Client: How does a binder grip a site where charged side chains lie among leucines and aromatic rings? My target is a protein from a Mycobacteriales toxin-antitoxin system.

Target: MAGRPHKGDRALIQTRPFDEVLHLVIGRQHAAGIKELSPYLADVLAIHVGREDLVAELGQRQSLPLDQDTDDLLAPYPGRRTLVQTRPHREVWTAVHERQKSAGVSSVSQYVADVLAMHVGREDLVVELGRKEGLPLAM

Starting design, a helical minibinder of 94 residues: SLEEERQELLDDIAEFKQNIILTKESLAEKKELLRLVENGEIDIKKHPRYRTLYINEDDVKSAIAESIKNIDWFYDELKDAKAELAEVEAEIAQ

Modelled complex:
Amino acid sequence: MAGRPHKGDRALIQTRPFDEVLHLVIGRQHAAGIKELSPYLADVLAIHVGREDLVAELGQRQSLPLDQDTDDLLAPYPGRRTLVQTRPHREVWTAVHERQKSAGVSSVSQYVADVLAMHVGREDLVVELGRKEGLPLAM
Amino acid sequence: SLEEERQELLDDIAEFKQNIILTKESLAEKKELLRLVENGEIDIKKHPRYRTLYINEDDVKSAIAESIKNIDWFYDELKDAKAELAEVEAEIAQ
């Protein structure tokens, strides 16, 4: 098959986590000393798929002075979602897609949103990942 | 197999199309937010939702620029995936 044009070693994923989850993710991003959300998410996904060798920033930077607004923020609007993007390494991108298909989750966007919910300890906000097997009415 | 490659390309094409739609919708929302902030109708630091998403007006501008870049990336990937699909389908037809 013809090869795609060279696009660099990273590929784009978009996801729509609940605002409640995203708020907590941003808090963890800032606590880790990572200035931008996209690189933080790429590292979370690299760890998630077992590719810690492809982590770029997480655990490798001194903590930055953090804006305390994250710790004092009120809960975001319930049920609202916000689209965010990340550029993981292509190998991580591929592994995420493979895991999404194996897990039977309807989209990569939803798969990653569920991973982020678990990442911040809000398993109650997971929508599809692991839910089909645990629901007697599903399937 | 060529049929597995075909299906993977179809799945990728559907994903890229959906992501273009979603990113354009998000871009429009961000542009409207910027307009409201520039007109003094919204103060990001006091808004119950936007204060959790953006530090300030410059952060909104950066997010807009990123969305435009992402739309271009998805269009490029969509073009490449369609070209690859055509090649796989031609091989299947042999």
């Amino acid at each position: 098959m013809a090869g795609r044009p060279h696009k660099g070693d990273r590929a784009l994923i978009q996801t729509r986590p609940f605002d409640e989850v995203l708020h907590l993710v941003i808090g963890r991003q800032h606590a880790a000393g990572i200035k931008e959300l996209s690189p933080y998410l790429a590292d979370v996904l690299a760890i998630h798929v077992g590719r810690e060798d492809l982590v770029a920033e997480l655990g490798q930077r001194q903590s930055l002075p953090l804006d305390q607004d994250t710790d004092d923020l009120l809960a975001p609007y319930p049920g609202r979602r916000t689209l965010v993007q990340t550029r993981p390494h292509r190998e991580v991108w591929t592994a995420v897609h493979e895991r999404q298909k194996s897990a039977g989750v309807s989209s990569v966007s939803q798969y990653v949103a569920d991973v982020l919910a678990m990442h911040v300890g809000r398993e109650d906000l997971v929508v599809e990942l692991g839910r089909k097997e645990g629901l007697p009415l599903a399937m | 197999s060529l049929e597995e490659e075909r299906q993977e390309l179809l799945d990728d094409i559907a994903e890229f199309k959906q992501n273009i739609i979603l990113t354009k919708e998000s871009l429009a929302e961000k542009k409207e937010l910027l307009r409201l902030v520039e007109n003094g109708e919204i103060d990001i630091k006091k808004h119950p939702r936007y204060r959790t998403l953006y530090i300030n007006e410059d952060d909104v501008k950066s997010a807009i620029a990123e969305s435009i870049k992402n739309i271009d990336w998805f269009y490029d990937e969509l073009k490449d995936a369609k070209a690859e699909l055509a090649e796989v389908e031609a091989e299947i037809a042999q």

Consultant: Generally by covering greasy patches while giving buried polar groups a partner. Every structure and outcome here is computed, and none comes from an assay.

Client: In the binder, R49 forms a salt bridge with target D19 and a hydrogen bond with T82, K69 grazes target R87, and F74 rests on target L12 and Q14. Would R49N, K69E and F74E improve my hit?

Consultant: No, the prediction is a lateral change, so the start stays. N49 hydrogen-bonds to target D19, E69 still grazes R87, and E74 keeps only L12. The binder shifts, and new hydrogen bonds to target Q14 and Q85 may offset its losses.

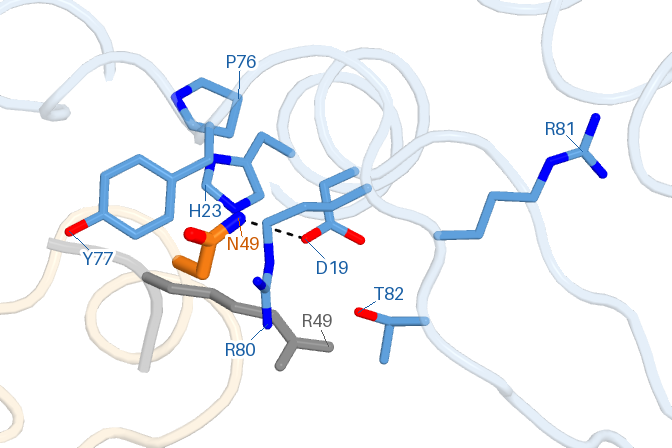
R49N near target D19, Y77 and R80, with the old side chain gray, the new one orange and target residues blue. Here and below, any dashes link polar atoms that lie close in one sampled model; the text goes by what most predictions agree on, which may be fewer bonds.

Client: Binder E15 hydrogen-bonds to target H97, D80 leans on target R4, and L9 has no steady partner. With L9H, E15F and D80E, is predicted binding weaker or stronger?

Consultant: Far weaker, most likely; no reliable complex emerges from the prediction. Phenylalanine cannot keep that hydrogen bond, though any of these replacements could contribute.

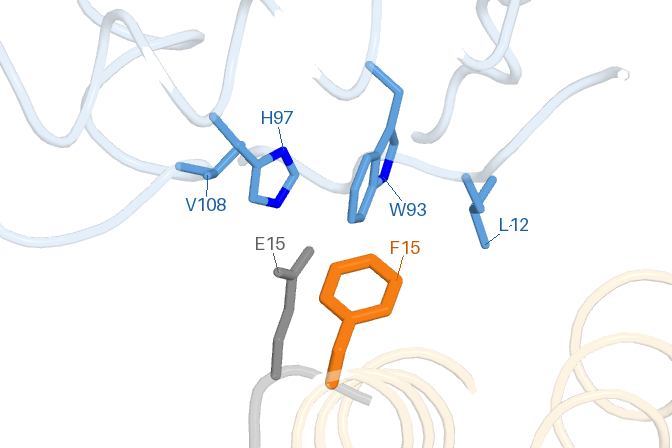
E15F beside target W93 and H97.

Client: Do L53F and F74P reduce predicted affinity? Binder L53 sits against target L22 and T82, and F74 against L12 and Q14.

Consultant: Yes, predicted affinity falls. F53 loses target T82, and P74 only brushes L12. Proline also lacks the backbone NH a helix needs, so it may disturb the third helix.

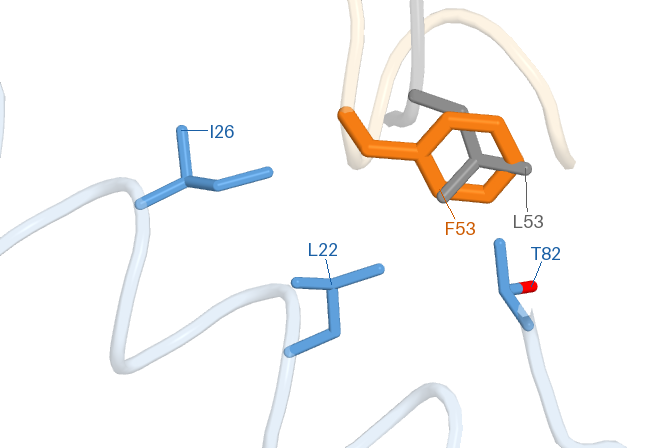
L53F among target L22, I26 and T82.

Client: Can I order N19D with E87D and expect to keep binding? Binder N19 skims target Q14, and E87 has no lasting contact.

Consultant: No, predicted binding drops sharply. D19 of the binder hydrogen-bonds to target Q14, and D87 stays unengaged, but the links to target H97 and K7 disappear. The local contacts don't explain why.

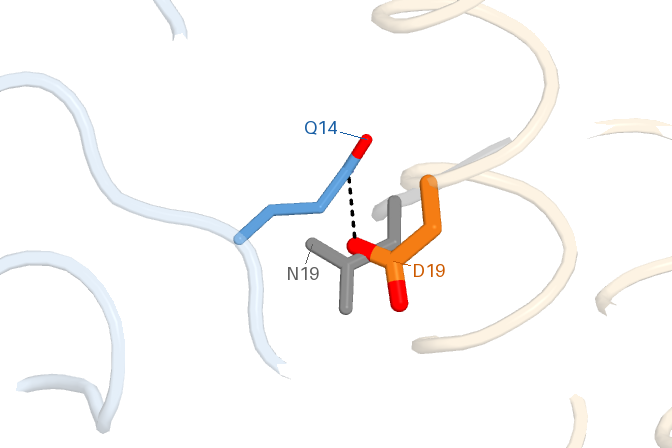
N19D next to target Q14.

Client: Would F16M with D80Y be a stronger or weaker candidate? Binder F16 brushes target W93, and D80 lies against R4.

Consultant: Much weaker, the model suggests. M16 finds no partner, and Y80 lies on target P5 and H6. The H97 and K7 links vanish again, perhaps because the ring at 16 helps seat the first helix.

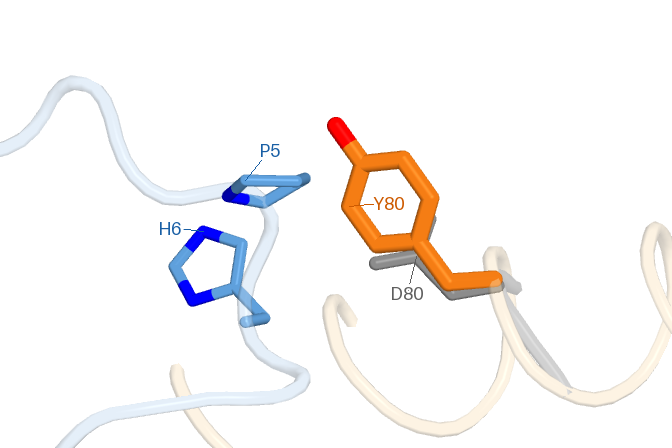
D80Y by target P5 and H6, with the old binder laid onto the new pose.

Client: Binder T52 lightly touches target H23, I26, L73 and L74, while binder F74 covers L12 and Q14. Would T52L with F74Y improve my hit?

Consultant: Yes, a predicted improvement, making this the best design so far. L52 settles against target H23, and Y74 keeps its predecessor's partners. Leucine offers more greasy surface and favors helices, but either replacement could be responsible.

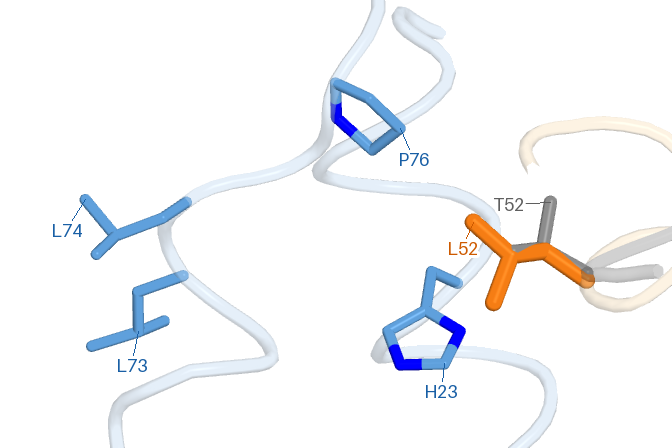
T52L near target H23, L73 and L74.

Client: On that background, would D12F and T23A make predicted binding weaker or stronger? Binder D12 grazes target R4, and T23 hydrogen-bonds to target Q14.

Consultant: Stronger, by prediction, so both carry forward. F12 lies against target M1, W93 and H97, a plausible home for a ring. A23 makes only faint contacts, but binder N19 now hydrogen-bonds to Q14 through backbone, and N70 to Q85, which may compensate.

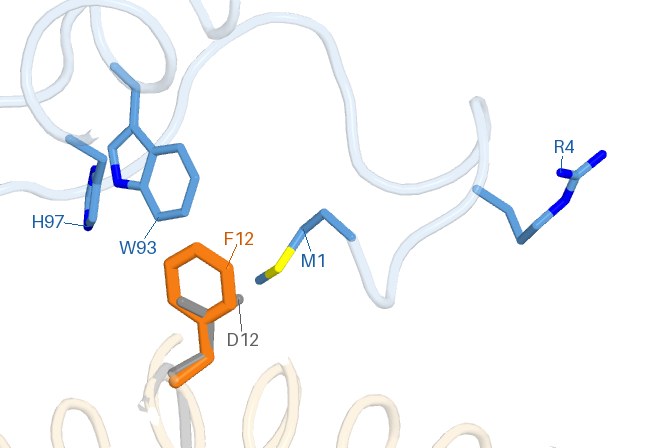
D12F with target M1, R4, W93 and H97.

Client: Do L52E and E66D reduce the computed affinity? Binder L52 rests on target H23, and E66 now just reaches R87.

Consultant: Yes, greatly, in the prediction. The binder shifts, E52 leaves H23 and merely skims target L74, and D66 has no steady contact. A charge probably suits that leucine-lined area poorly.

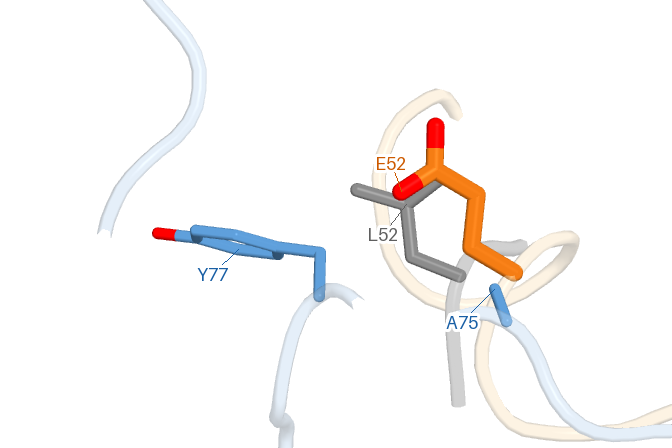
L52E near target A75 and Y77, with the old binder laid onto the new pose.

Client: Can I safely order E15V, F16W and N19T? Binder E15 bonds to target H97, F16 now lies on M1 and W93, and N19 holds Q14.

Consultant: No, expect a steep drop, with no dependable binding arrangement. Valine cannot make glutamate's hydrogen bond, tryptophan may crowd its neighbors, and the branched valine and threonine suit helices poorly.

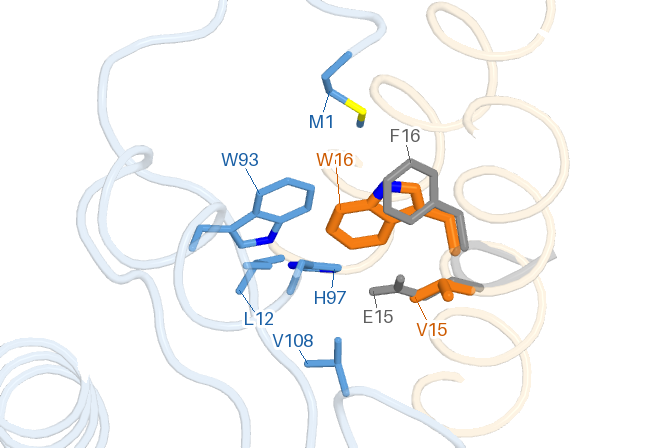
E15V and F16W near target W93 and H97, with the variant laid onto the earlier design's pose.

Client: Would R49F with E66L be a stronger or weaker candidate? Binder R49 pairs with target D19 and T82, and E66 grazes R87.

Consultant: Far weaker, as modelled. F49 contacts target D19, L22, Y77 and T82, while L66 has no steady partner. The ring cannot satisfy D19's carboxylate, as arginine and asparagine both could, which may be the cost.

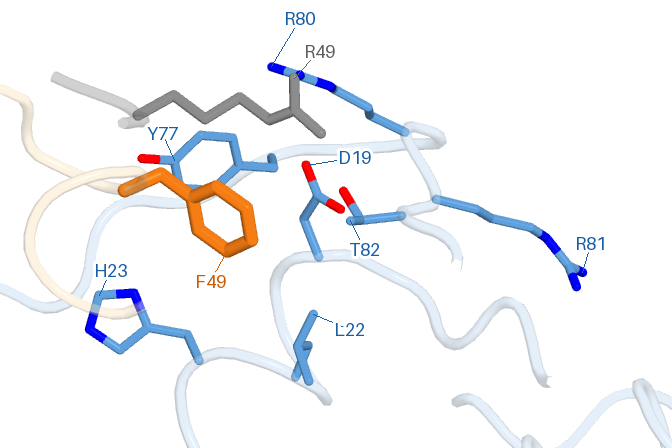
R49F among target D19, L22, Y77 and T82.

Client: Binder N70 hydrogen-bonds to target Q85 and R87, and W73 covers target A11 and L12. Would N70Y with W73Q improve my hit?

Consultant: No, a predicted setback. Y70 trades those bonds for one to target S38, and Q73 loses A11. Both the polar pairing and the broad ring may have been useful.

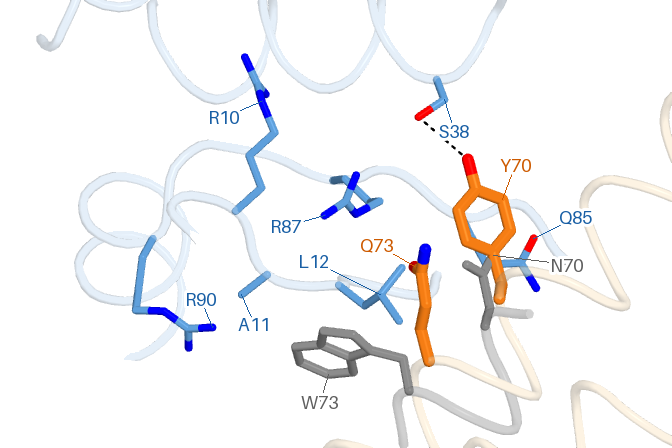
N70Y and W73Q around target A11, L12, S38, Q85 and R87.

Client: Is L52T with N70D predicted to bind more weakly or more strongly? Binder L52 touches target H23, and N70 bonds to Q85 and R87.

Consultant: Probably neither; the predictions are roughly equal, so I keep the best design so far. T52 still meets H23, and D70 retains Q85 while forming a salt bridge with R87. Both replacements may be neutral, or they may cancel, so leucine's advantage at 52 remains uncertain.

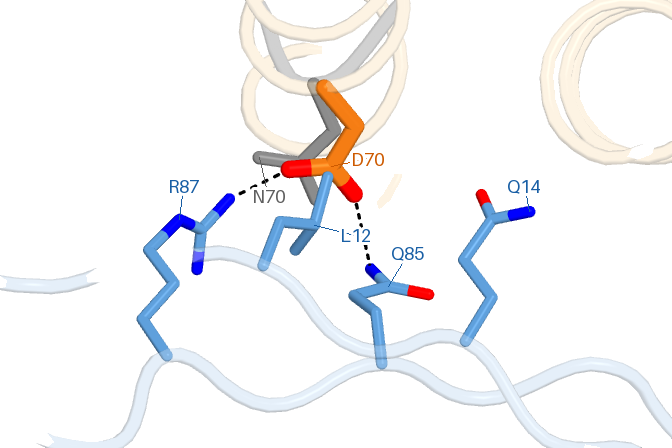
N70D beside target L12, Q85 and R87.

Client: Do F16R and K30Q reduce the modelled affinity? Binder F16 lies on target M1 and W93, and K30 skims L83.

Consultant: Yes, the computed loss is large. The new arginine only brushes target L12 and W93, and Q30 loses contact. Binder F12 and E15 also let go of the W93 and H97 patch, suggesting that F16 supports its neighbors.

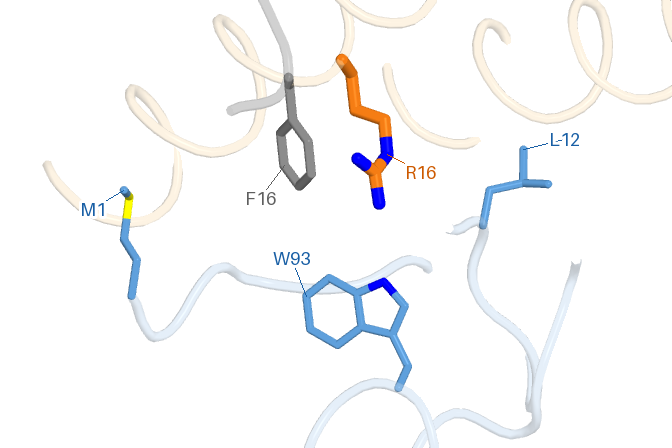
F16R near target M1, L12 and W93.

Client: Can I order F12Y, E15S and N70W without worry? Binder F12 covers target M1, W93 and H97, E15 bonds to H97, and N70 to Q85 and R87.

Consultant: No, predicted binding falls heavily, and no trustworthy complex forms. Serine may be too short for H97 and tryptophan too bulky at 70; the tyrosine cannot be judged separately.

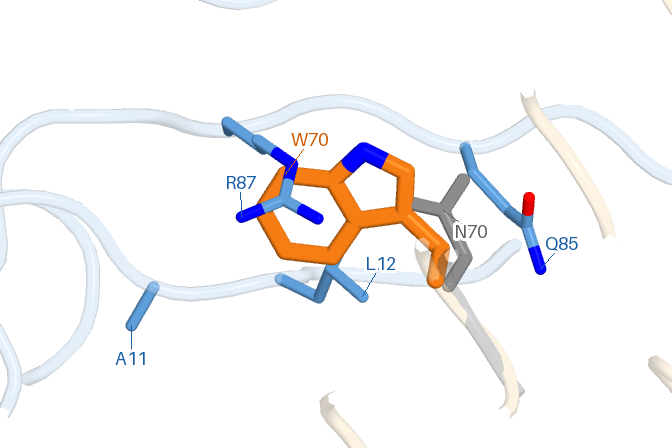
N70W by target L12, Q85 and R87, with the variant laid onto the earlier design's pose.

Client: Would E29Y with R49M be a stronger or weaker candidate? Binder E29 has no regular partner, and R49 holds target D19 and T82.

Consultant: Much weaker, it seems, as the model cannot place it confidently. Methionine, like phenylalanine, offers D19 no hydrogen-bond donor, although Y29 may share the blame.

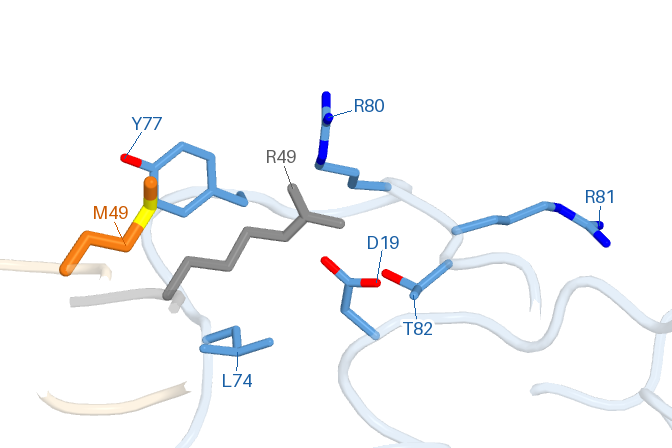
R49M near target D19, R80 and T82, with the variant laid onto the earlier design's pose.

Client: Binder L22 grazes target Q14, R16 and L83, S26 rests on L83, and I55 sits unengaged in a loop. Would L22F, S26D and I55F improve my hit?

Consultant: Yes, a predicted improvement, and all carry forward. F22 lies against target R16, possibly a favorable meeting of ring and cation. D26 keeps L83, and F55 has no steady target contact. Their contributions cannot be separated.

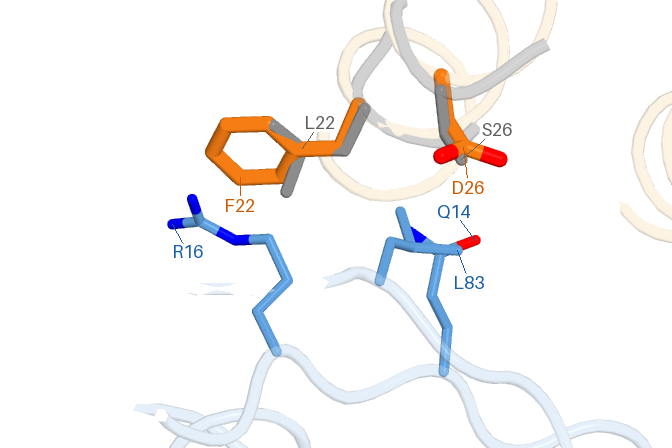
L22F and S26D with target Q14, R16 and L83.

Client: From there, would D26M with E66D leave predicted binding weaker or stronger? Binder D26 touches target L83, and E66 skims R87.

Consultant: Far weaker, most likely, with no convincing placement on the target in the prediction. Such modest contacts don't explain it, though E66D also featured in an earlier large predicted loss.

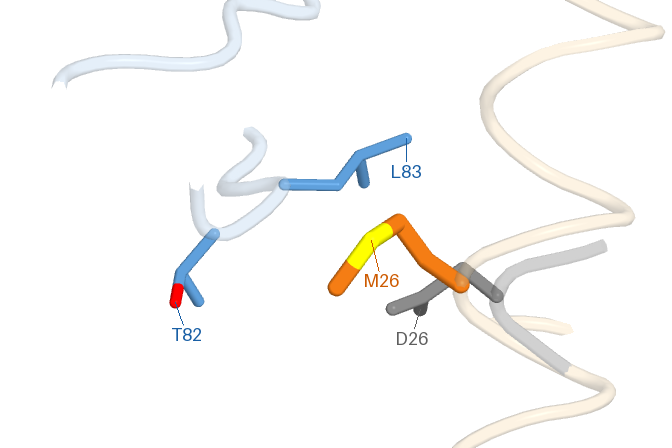
D26M by target T82 and L83, with the variant laid onto the earlier design's pose.

Client: Do E8A, F22R and E77F reduce the expected affinity? Binder E8 brushes target K101, F22 lies on R16, and E77 forms a salt bridge with K7.

Consultant: Yes, predicted affinity falls steeply. A8 and R22 lack steady partners, F77 only grazes target R10, and the binder shifts, losing its hold on H97. Removing acids and adding arginine probably suits these positively charged surroundings badly.

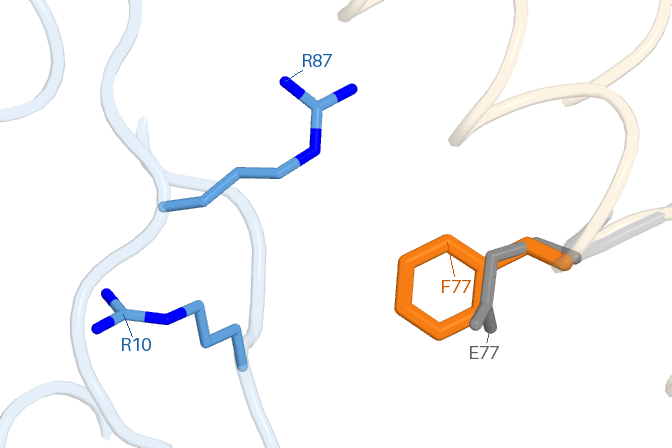
E77F near target R10 and R87, with the old binder laid onto the new pose.

Client: Which design comes out best overall?

Consultant: The one carrying D12F, L22F, T23A, S26D, T52L, I55F and F74Y. It is predicted to bind far better than the start, with a confidently modelled interface.

Final design: SLEEERQELLDFIAEFKQNIIFAKEDLAEKKELLRLVENGEIDIKKHPRYRLLYFNEDDVKSAIAESIKNIDWYYDELKDAKAELAEVEAEIAQ

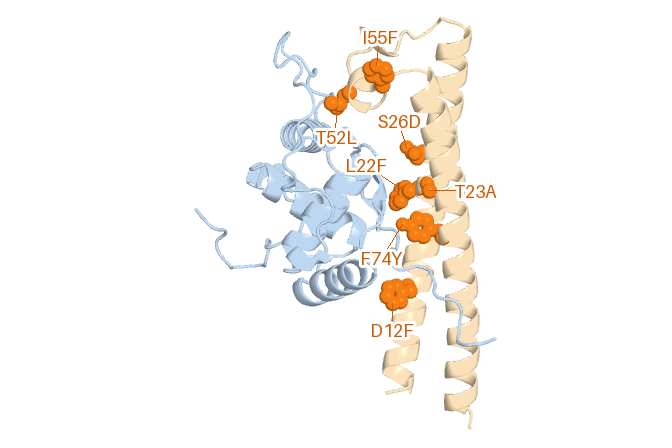
The final complex, with the target pale blue, the binder pale orange and side chains that differ from the start as orange spheres.

Client: So what does this target want from a binder?

Consultant: On the first helix, the predictions favor rings at 12 and 16 against target W93, with glutamate at 15 bonding to H97. Binder N19 holds target Q14, and F22 covers R16. On the second helix, they favor a hydrogen-bond donor at 49 for target D19, leucine or threonine at 52 against H23, and leucine at 53 against T82. On the third, they favor asparagine or aspartate at 70 for target Q85 and R87, rings at 73 and 74 over L12, and acids at 77 and 80 near K7.

They argue against replacing binder E15 or F16, and against a greasy residue at 49, an acid at 52, a large ring at 70 or proline at 74. Every candidate combined replacements, so each single-position preference remains an inference.